# Fitting a minibinder to the GGDEF domain of MbaA

A protein surface that mixes exposed hydrocarbon, backbone polar groups and charged side chains poses a chemical problem: a partner must cover the greasy parts while compensating any polar group it deprives of water. Here that surface belonged to the GGDEF domain of biofilm architecture maintenance protein MbaA from Vibrio cholerae serotype O1, and the partner was an 82-residue minibinder.

Target sequence: QHIWVMYIDLDNFKYVNDKYGHQIGDSLLVSFATHVRQLCKNFEASHNTYSIAARLSGDEFAILLVSPKRFNDCAKIFAQRLLAPIQNKDNSPLSHFPITASIGIATFPKDGEHIEKLLLNADTAMYQAKNAGKNQVAYYSQ

Starting binder: SEDEAEVEASIRKLSGKAKGKHALKVAKENGIKKKDLELPDASASEKERARRKRLQLELMKQILKDVSEQLKKEEEEEEKKQ

A model of the two together, with the target as the first chain:
């Protein structure tokens, strides 16, 4: 089996709250959380994966993703599909606002054998995505 | 119930075909329901959000522990065959 931990931060979320108010910000969080749930279910149905998602704080999320061995690009494709509604301006409530996400991925056991280490390393990779211009995915690398 | 069976099936997939005793124990002891595996909506209280976060992170921790233990058992069995 392959296992990854993802750390997700919504880009520009403070700006959205400041400009549009907390009710709009909360609606965007609900929309993103709904997208995460739907993606988890779709991946399970299509690819026999399993995932657990947690909201760590306001606009920060973590996902544990498990896939069969034969699905080598699973985490990358999953993370790219997390970004798709934000990047596709035509068909998502999320696309009506300047919201994007930065995503970091850590790989079990290479990047840690425990959830705490994996989250720390995924968080580091997420900041690398932010520093590289946001709205993208980065893998943790030593 | 349906929710409990779905949680158990998900945990079994993560632990391979072996049962993930620690993760199943955590789920049973905390009364984990299908909705507890989902992210809370914006109307959820701070107490409910914290409860779900704690349960979800604990389940992640137990799944990784169970997989690590299964990998160690498989390595020991392979060494005994040699």
């Amino acid at each position: 089996q392959h296992i990854w931990v993802m750390y997700i931060d919504l880009d520009n979320f403070k700006y959205v709250n400041d400009k549009y108010g907390h009710q709009i910000g909360d609606s965007l969080l609900v929309s993103f959380a709904t997208h995460v749930r739907q993606l988890c279910k779709n991946f399970e149905a299509s690819h026999n994966t399993y995932s657990i998602a947690a909201r760590l704080s306001g606009d920060e999320f973590a996902i544990l993703l498990v896939s069969p061995k034969r699905f080598n690009d699973c985490a990358k494709i999953f993370a790219q599909r997390l970004l798709a509604p934000i990047q596709n301006k035509d068909n998502s409530p999320l696309s009506h606002f300047p919201i994007t996400a930065s995503i970091g991925i850590a790989t079990f056991p290479k990047d840690g054998e425990h959830i705490e280490k994996l989250l720390l390393n995924a968080d580091t990779a997420m900041y690398q995505a932010k520093n590289a211009g946001k709205n993208q995915v980065a893998y943790y690398s030593q | 119930s349906e929710d409990e069976a779905e949680v158990e099936a998900s945990i079994r997939k993560l632990s391979g075909k072996a049962k993930g005793k620690h993760a199943l124990k955590v789920a049973k002891e905390n009364g984990i329901k299908k909705k507890d595996l989902e992210l809370p909506d914006a109307s959820a209280s701070e107490k409910e959000r914290a409860r779900r976060k704690r349960l979800q992170l604990e389940l992640m921790k137990q799944i990784l522990k169970d997989v690590s233990e299964q990998l160690k058992k498989e390595e020991e069995e392979e060494e005994k065959k040699q």

All structures and binding effects below were predicted by computation, and none was measured experimentally. Each round made substitutions in the template, meaning the best binder up to that point.

## Round 1: Q56H+S68R

In the binder's third helix, Gln56 lay against target Ile52 and Ala54 and hydrogen-bonded to the Ala53 backbone, while Ser68 grazed target Phe108 and Glu113. With Q56H+S68R, predicted binding went up, and the variant became the template.

His56 kept the hydrogen bond. Arg68 reached target Phe108, Glu113 and His114 and bonded to the Glu113 backbone. The binder shifted, and its Leu14 left target Tyr50 and Val66. Arginine's reach may have helped, but neither substitution was tested alone.

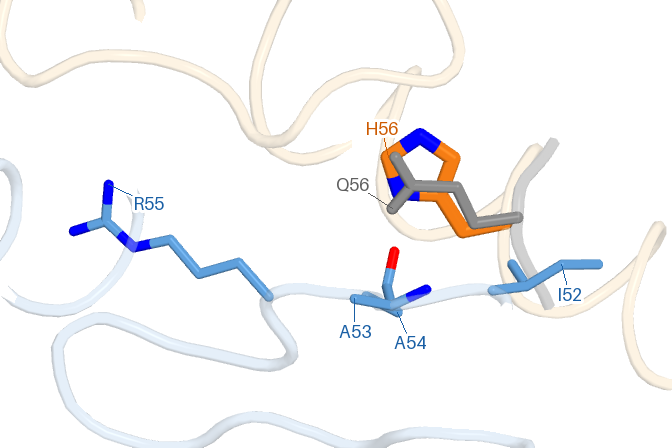
Q56H beside target Ile52, Ala53 and Ala54, with the old side chain gray, the new one orange and target residues blue. In every panel, a dashed line is a polar contact in that particular model; a bond that most other predictions lack is treated as absent in the text.

## Round 2: R12M+P40I

Binder Arg12, in the first helix, brushed target Pro68, and binder Pro40, in a loop, brushed target Arg55. The variant's modelled binding paralleled that of the template, which was retained.

Met12 only skimmed target Glu44, but Ile40 nestled among target Leu29, Val30, Ala33, Arg55 and Phe61. The binder moved and its Lys61 lost a salt bridge to target Glu116, possibly offsetting the added packing.

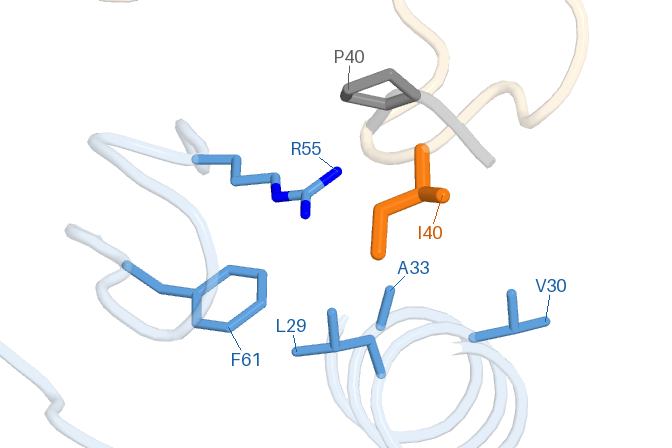
P40I with target Leu29, Val30, Ala33, Arg55 and Phe61.

## Round 3: V67M

Val67, in the template's third helix, touched target Ile3. With V67M, predicted affinity rose, and the substitution was carried forward.

Met67 spanned target Ile3 and Phe108, and in the adjusted pose binder Leu64 gained contact with target Leu64 and Leu118. A longer side chain probably bridged a gap that valine could not.

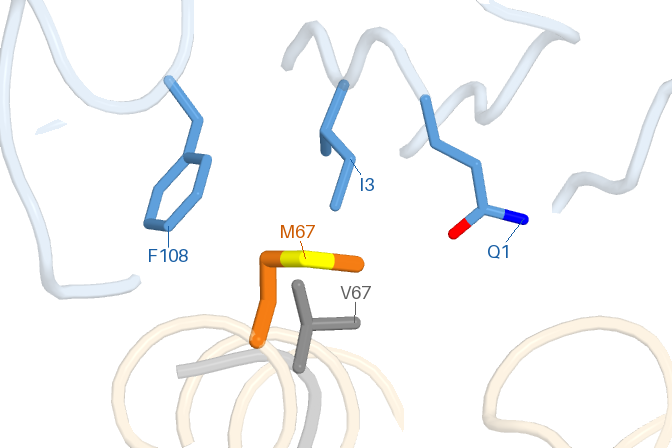
V67M with target Gln1, Ile3 and Phe108.

## Round 4: K61R+K80E

In the third helix, binder Lys61 rested on target Ile115 and paired with Glu116, whereas binder Lys80 had no lasting partner. The computed comparison with the template was a tie, so neither substitution was kept.

Arg61 reproduced both interactions, as suits another long, positive side chain, and Glu80 stayed unengaged. The first helix gained contacts, while binder Ile63 lost target Leu64.

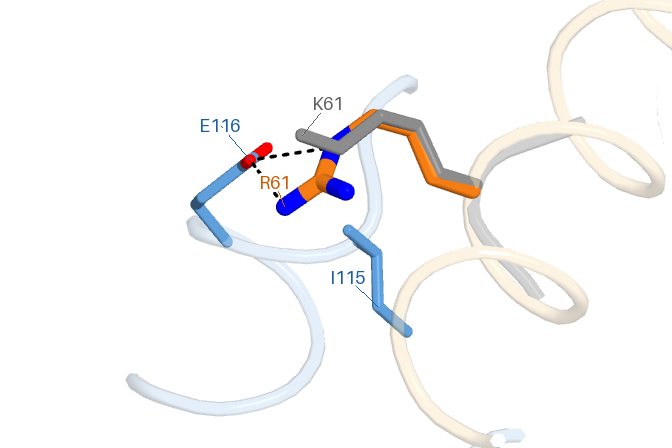
K61R with target Ile115 and Glu116.

## Round 5: M67W

Binder Met67 lay across target Ile3 and Phe108. With M67W, predicted binding stayed about level, and methionine remained.

Trp67 kept both partners, added target Gln1 and hydrogen-bonded to Tyr50. However, binder Ile63 and Leu64 each lost packing, and the Lys61 salt bridge opened. The larger ring seemed to trade one set of interactions for another.

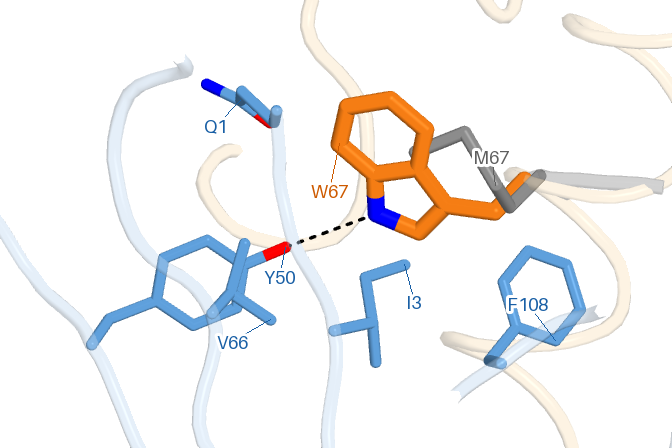
M67W with target Gln1, Ile3, Tyr50 and Phe108.

## Round 6: K61W+I63E

Binder Lys61 contacted target Ile115 and Glu116, and Ile63, in the same helix, leaned on target Leu64. The variant's modelled binding fell far short of the template's, and it was discarded.

No reliable bound arrangement emerged, so its contacts were unknown. Glutamate may have put a charge against hydrocarbon, or tryptophan may have fitted poorly where lysine had formed an ion pair.

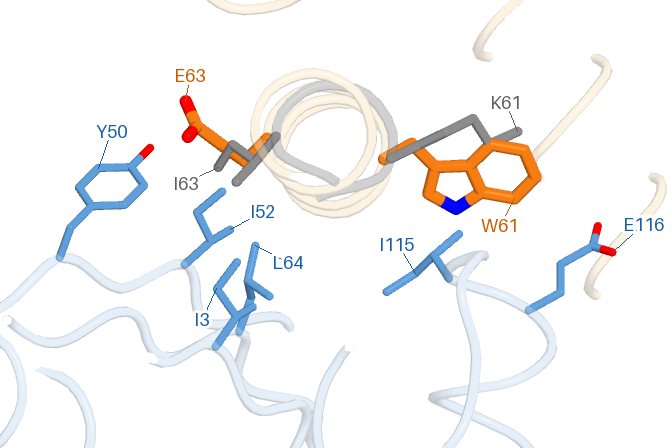
K61W+I63E with target Ile52, Leu64, Ile115 and Glu116.

## Round 7: H56V+I63M

Binder His56 touched target Ile52 and Ala54 and bonded to the Ala53 backbone, while binder Ile63 met target Leu64. With H56V+I63M, expected affinity fell sharply, and the template stood.

The variant could not be placed on the target with confidence. Valine's side chain cannot hydrogen-bond, which offered one explanation. Yet this round and the previous one both replaced Ile63, so its loss was also a candidate.

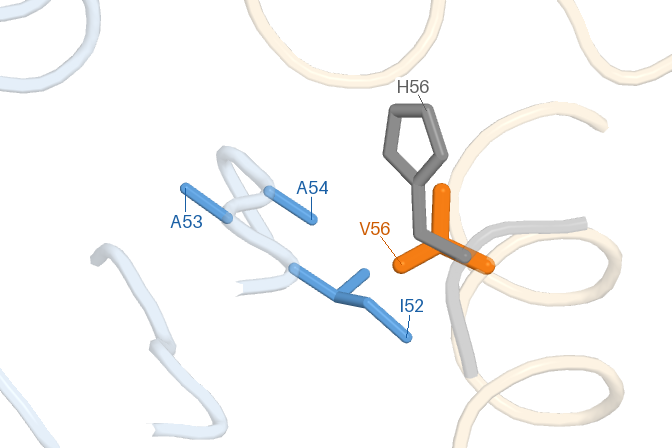
H56V with target Ile52, Ala53 and Ala54.

## Round 8: S10T+K47E

Neither Ser10, in the binder's first helix, nor Lys47, in its third, touched the target consistently. The predicted advantage went to the variant by a wide margin, and it became the template.

Neither new residue made a lasting contact either. Binder Lys13 gained target Tyr50 and binder Leu14 gained Ser51, while binder Leu64 lost target Ile3 and Leu64. These exchanges did not explain so large a gain. An indirect effect on helix positioning or overall charge was possible.

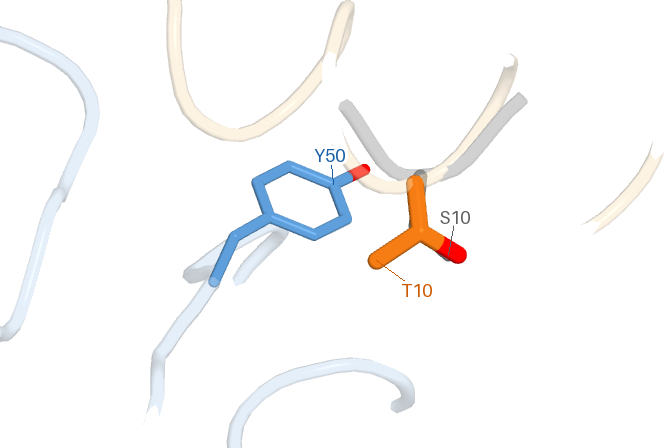
S10T with target Tyr50.

## Round 9: K61R

In this template, binder Lys61 touched target Ile115 without a salt bridge. With K61R alone, computed binding hardly moved, and lysine stayed.

Arg61 kept the packing and paired with target Glu116. Such an ion pair may only repay the cost of taking water from both charges.

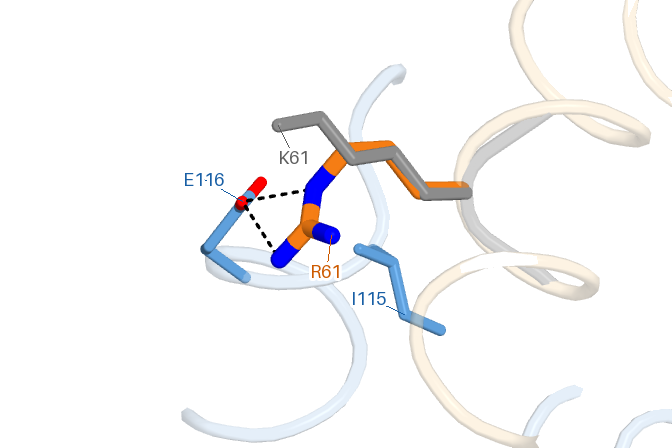
K61R beside target Ile115 and Glu116.

## Round 10: S15A

Ser15, in the binder's first helix, made glancing contact with target Gln1. The variant slightly outperformed the template in predicted binding and replaced it.

Ala15 was equally peripheral, and binder Leu59 lost target Ile52. The contacts did not account for the small gain, though alanine's preference for helices might have.

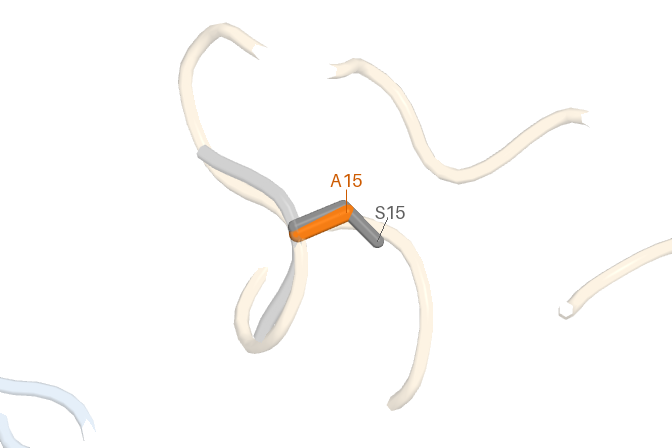
S15A, with no target residue near enough to draw.

## Round 11: I32M

Ile32, in a binder loop, had no regular target partner. With I32M, modelled affinity stayed about where it was, and the template was unchanged.

Met32 found no partner either, so this exchange of similar side chains probably mattered little to the interface.

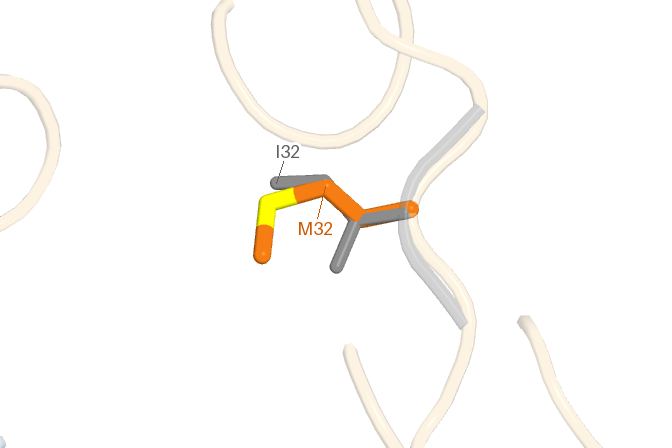
I32M, with no target residue within drawing range.

## Round 12: M67E

Binder Met67 now touched target Gln1, Ile3 and Phe108. M67E roughly tied with the template in predicted binding and was not adopted.

Glu67 kept all three partners, suggesting that reach mattered more here than hydrophobicity. Elsewhere, backbone hydrogen bonds formed to target Gln1 and Arg37 and the bridge to Glu116 returned, while binder Leu71 left target Pro109.

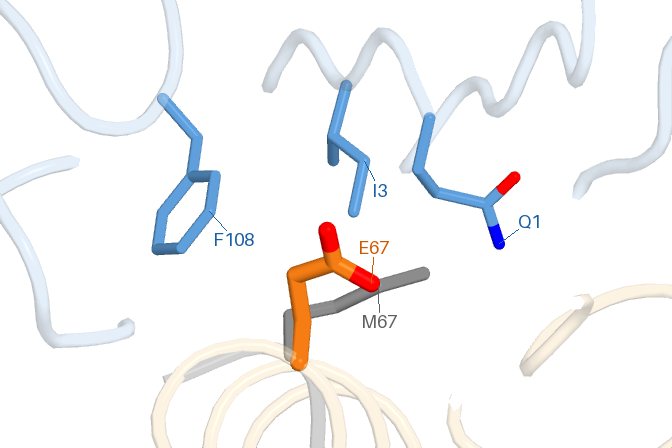
M67E with target Gln1, Ile3 and Phe108.

## Round 13: E38Y

Glu38, in a binder loop, formed a salt bridge with target Arg37. With E38Y, predicted binding dropped steeply, so glutamate was retained.

Tyr38 lay against target Arg37 and Lys41 but could not balance their positive charge. Binder Lys13 and Leu14 lost target Tyr50, which binder Leu24 took up. Removing the ion pair, or adding the ring, probably disturbed the interface well beyond the loop.

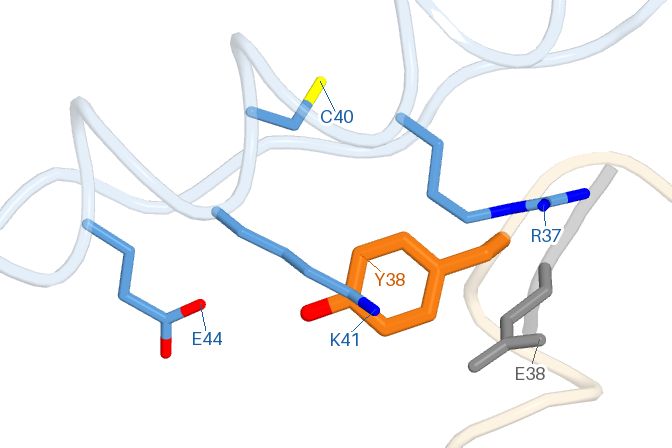
E38Y with target Arg37, Cys40, Lys41 and Glu44.

## Round 14: K13M

Lys13, in the binder's first helix, rested against target Tyr50. The variant's computed binding roughly matched the template's, and it was set aside.

Met13 covered the same ring, and binder Arg68 gained a hydrogen bond to target His114. The contact at position 13 apparently relied on the nonpolar stretch of the side chain more than on charge.

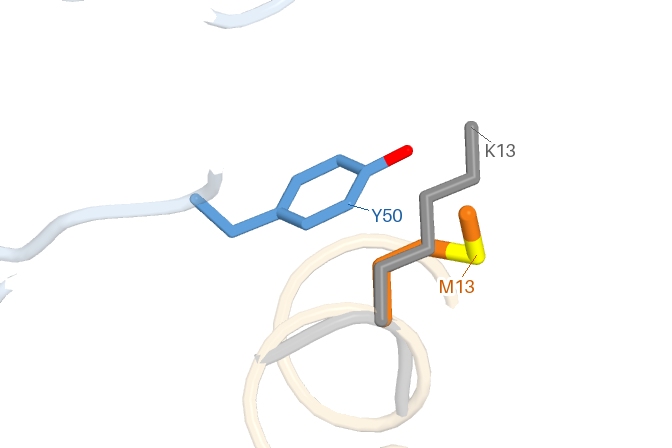
K13M with target Tyr50.

## Round 15: M67Q

Binder Met67 still met target Gln1, Ile3 and Phe108. With M67Q, expected affinity was essentially unchanged, and the template stayed.

Gln67 hydrogen-bonded to target Gln1 and touched Ile3 and Phe108, while binder Lys61 paired with target Glu116. Again, sufficient length seemed to be enough.

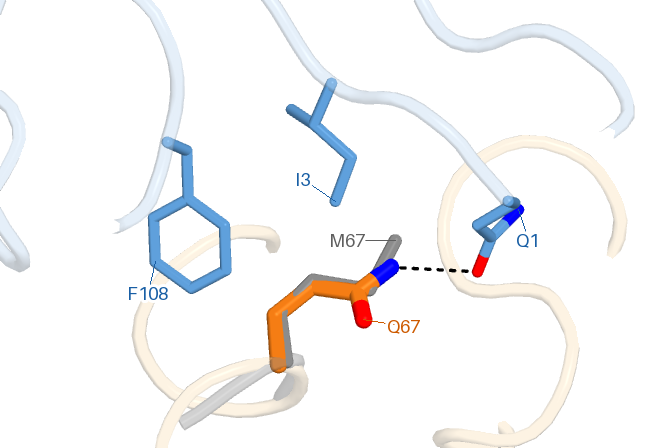
M67Q with target Gln1, Ile3 and Phe108.

## The resulting design

The best design was the template from round 10, carrying S10T+S15A+K47E+Q56H+V67M+S68R. Its predicted binding was far better than that of the starting binder, and its interface was modelled with confidence.

Final binder: SEDEAEVEATIRKLAGKAKGKHALKVAKENGIKKKDLELPDASASEEERARRKRLHLELMKQILKDMREQLKKEEEEEEKKQ

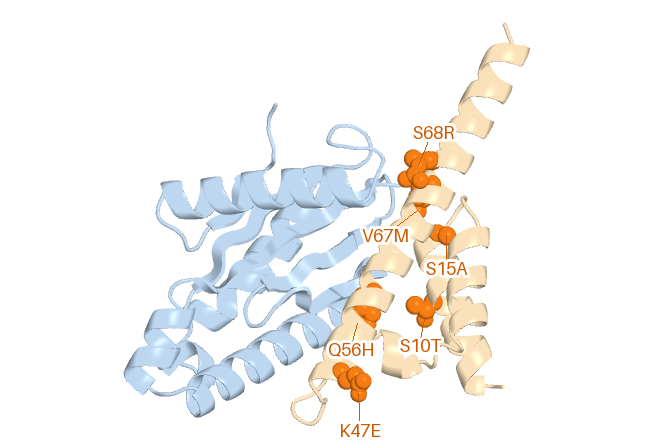
The final complex, with the target pale blue, the binder pale orange and side chains that differ from the start as orange spheres.

## What the target wanted

The predictions favored a nonpolar core on the binder's third helix. Leu57, Met60, Ile63 and Leu64 covered a target surface including Ile52, Leu56, Leu64, Phe108 and Ile115. Binder Leu39 sat among target Ala33, Val36 and Phe61, and binder Leu14 covered target Tyr50 through Ile52. Of these binder residues only Ile63 was varied, so the others' importance was inferred from structure.

Around that core, the favored designs had an acid at binder position 38 facing target Arg37, a hydrogen-bonding side chain at 56 for the target's Ala53 backbone, and arginine at 68 for its Glu113 backbone. Position 67 suited side chains longer than valine, polar or not. Position 61 accepted lysine or arginine, and 13 accepted lysine or methionine. The Thr10 and Glu47 pair, and marginally Ala15, were favored despite little direct contact.

The predictions argued against tyrosine at 38, and against replacing Ile63 in the combinations K61W+I63E and H56V+I63M. Extra contacts alone often brought no predicted benefit, particularly when others were lost in exchange.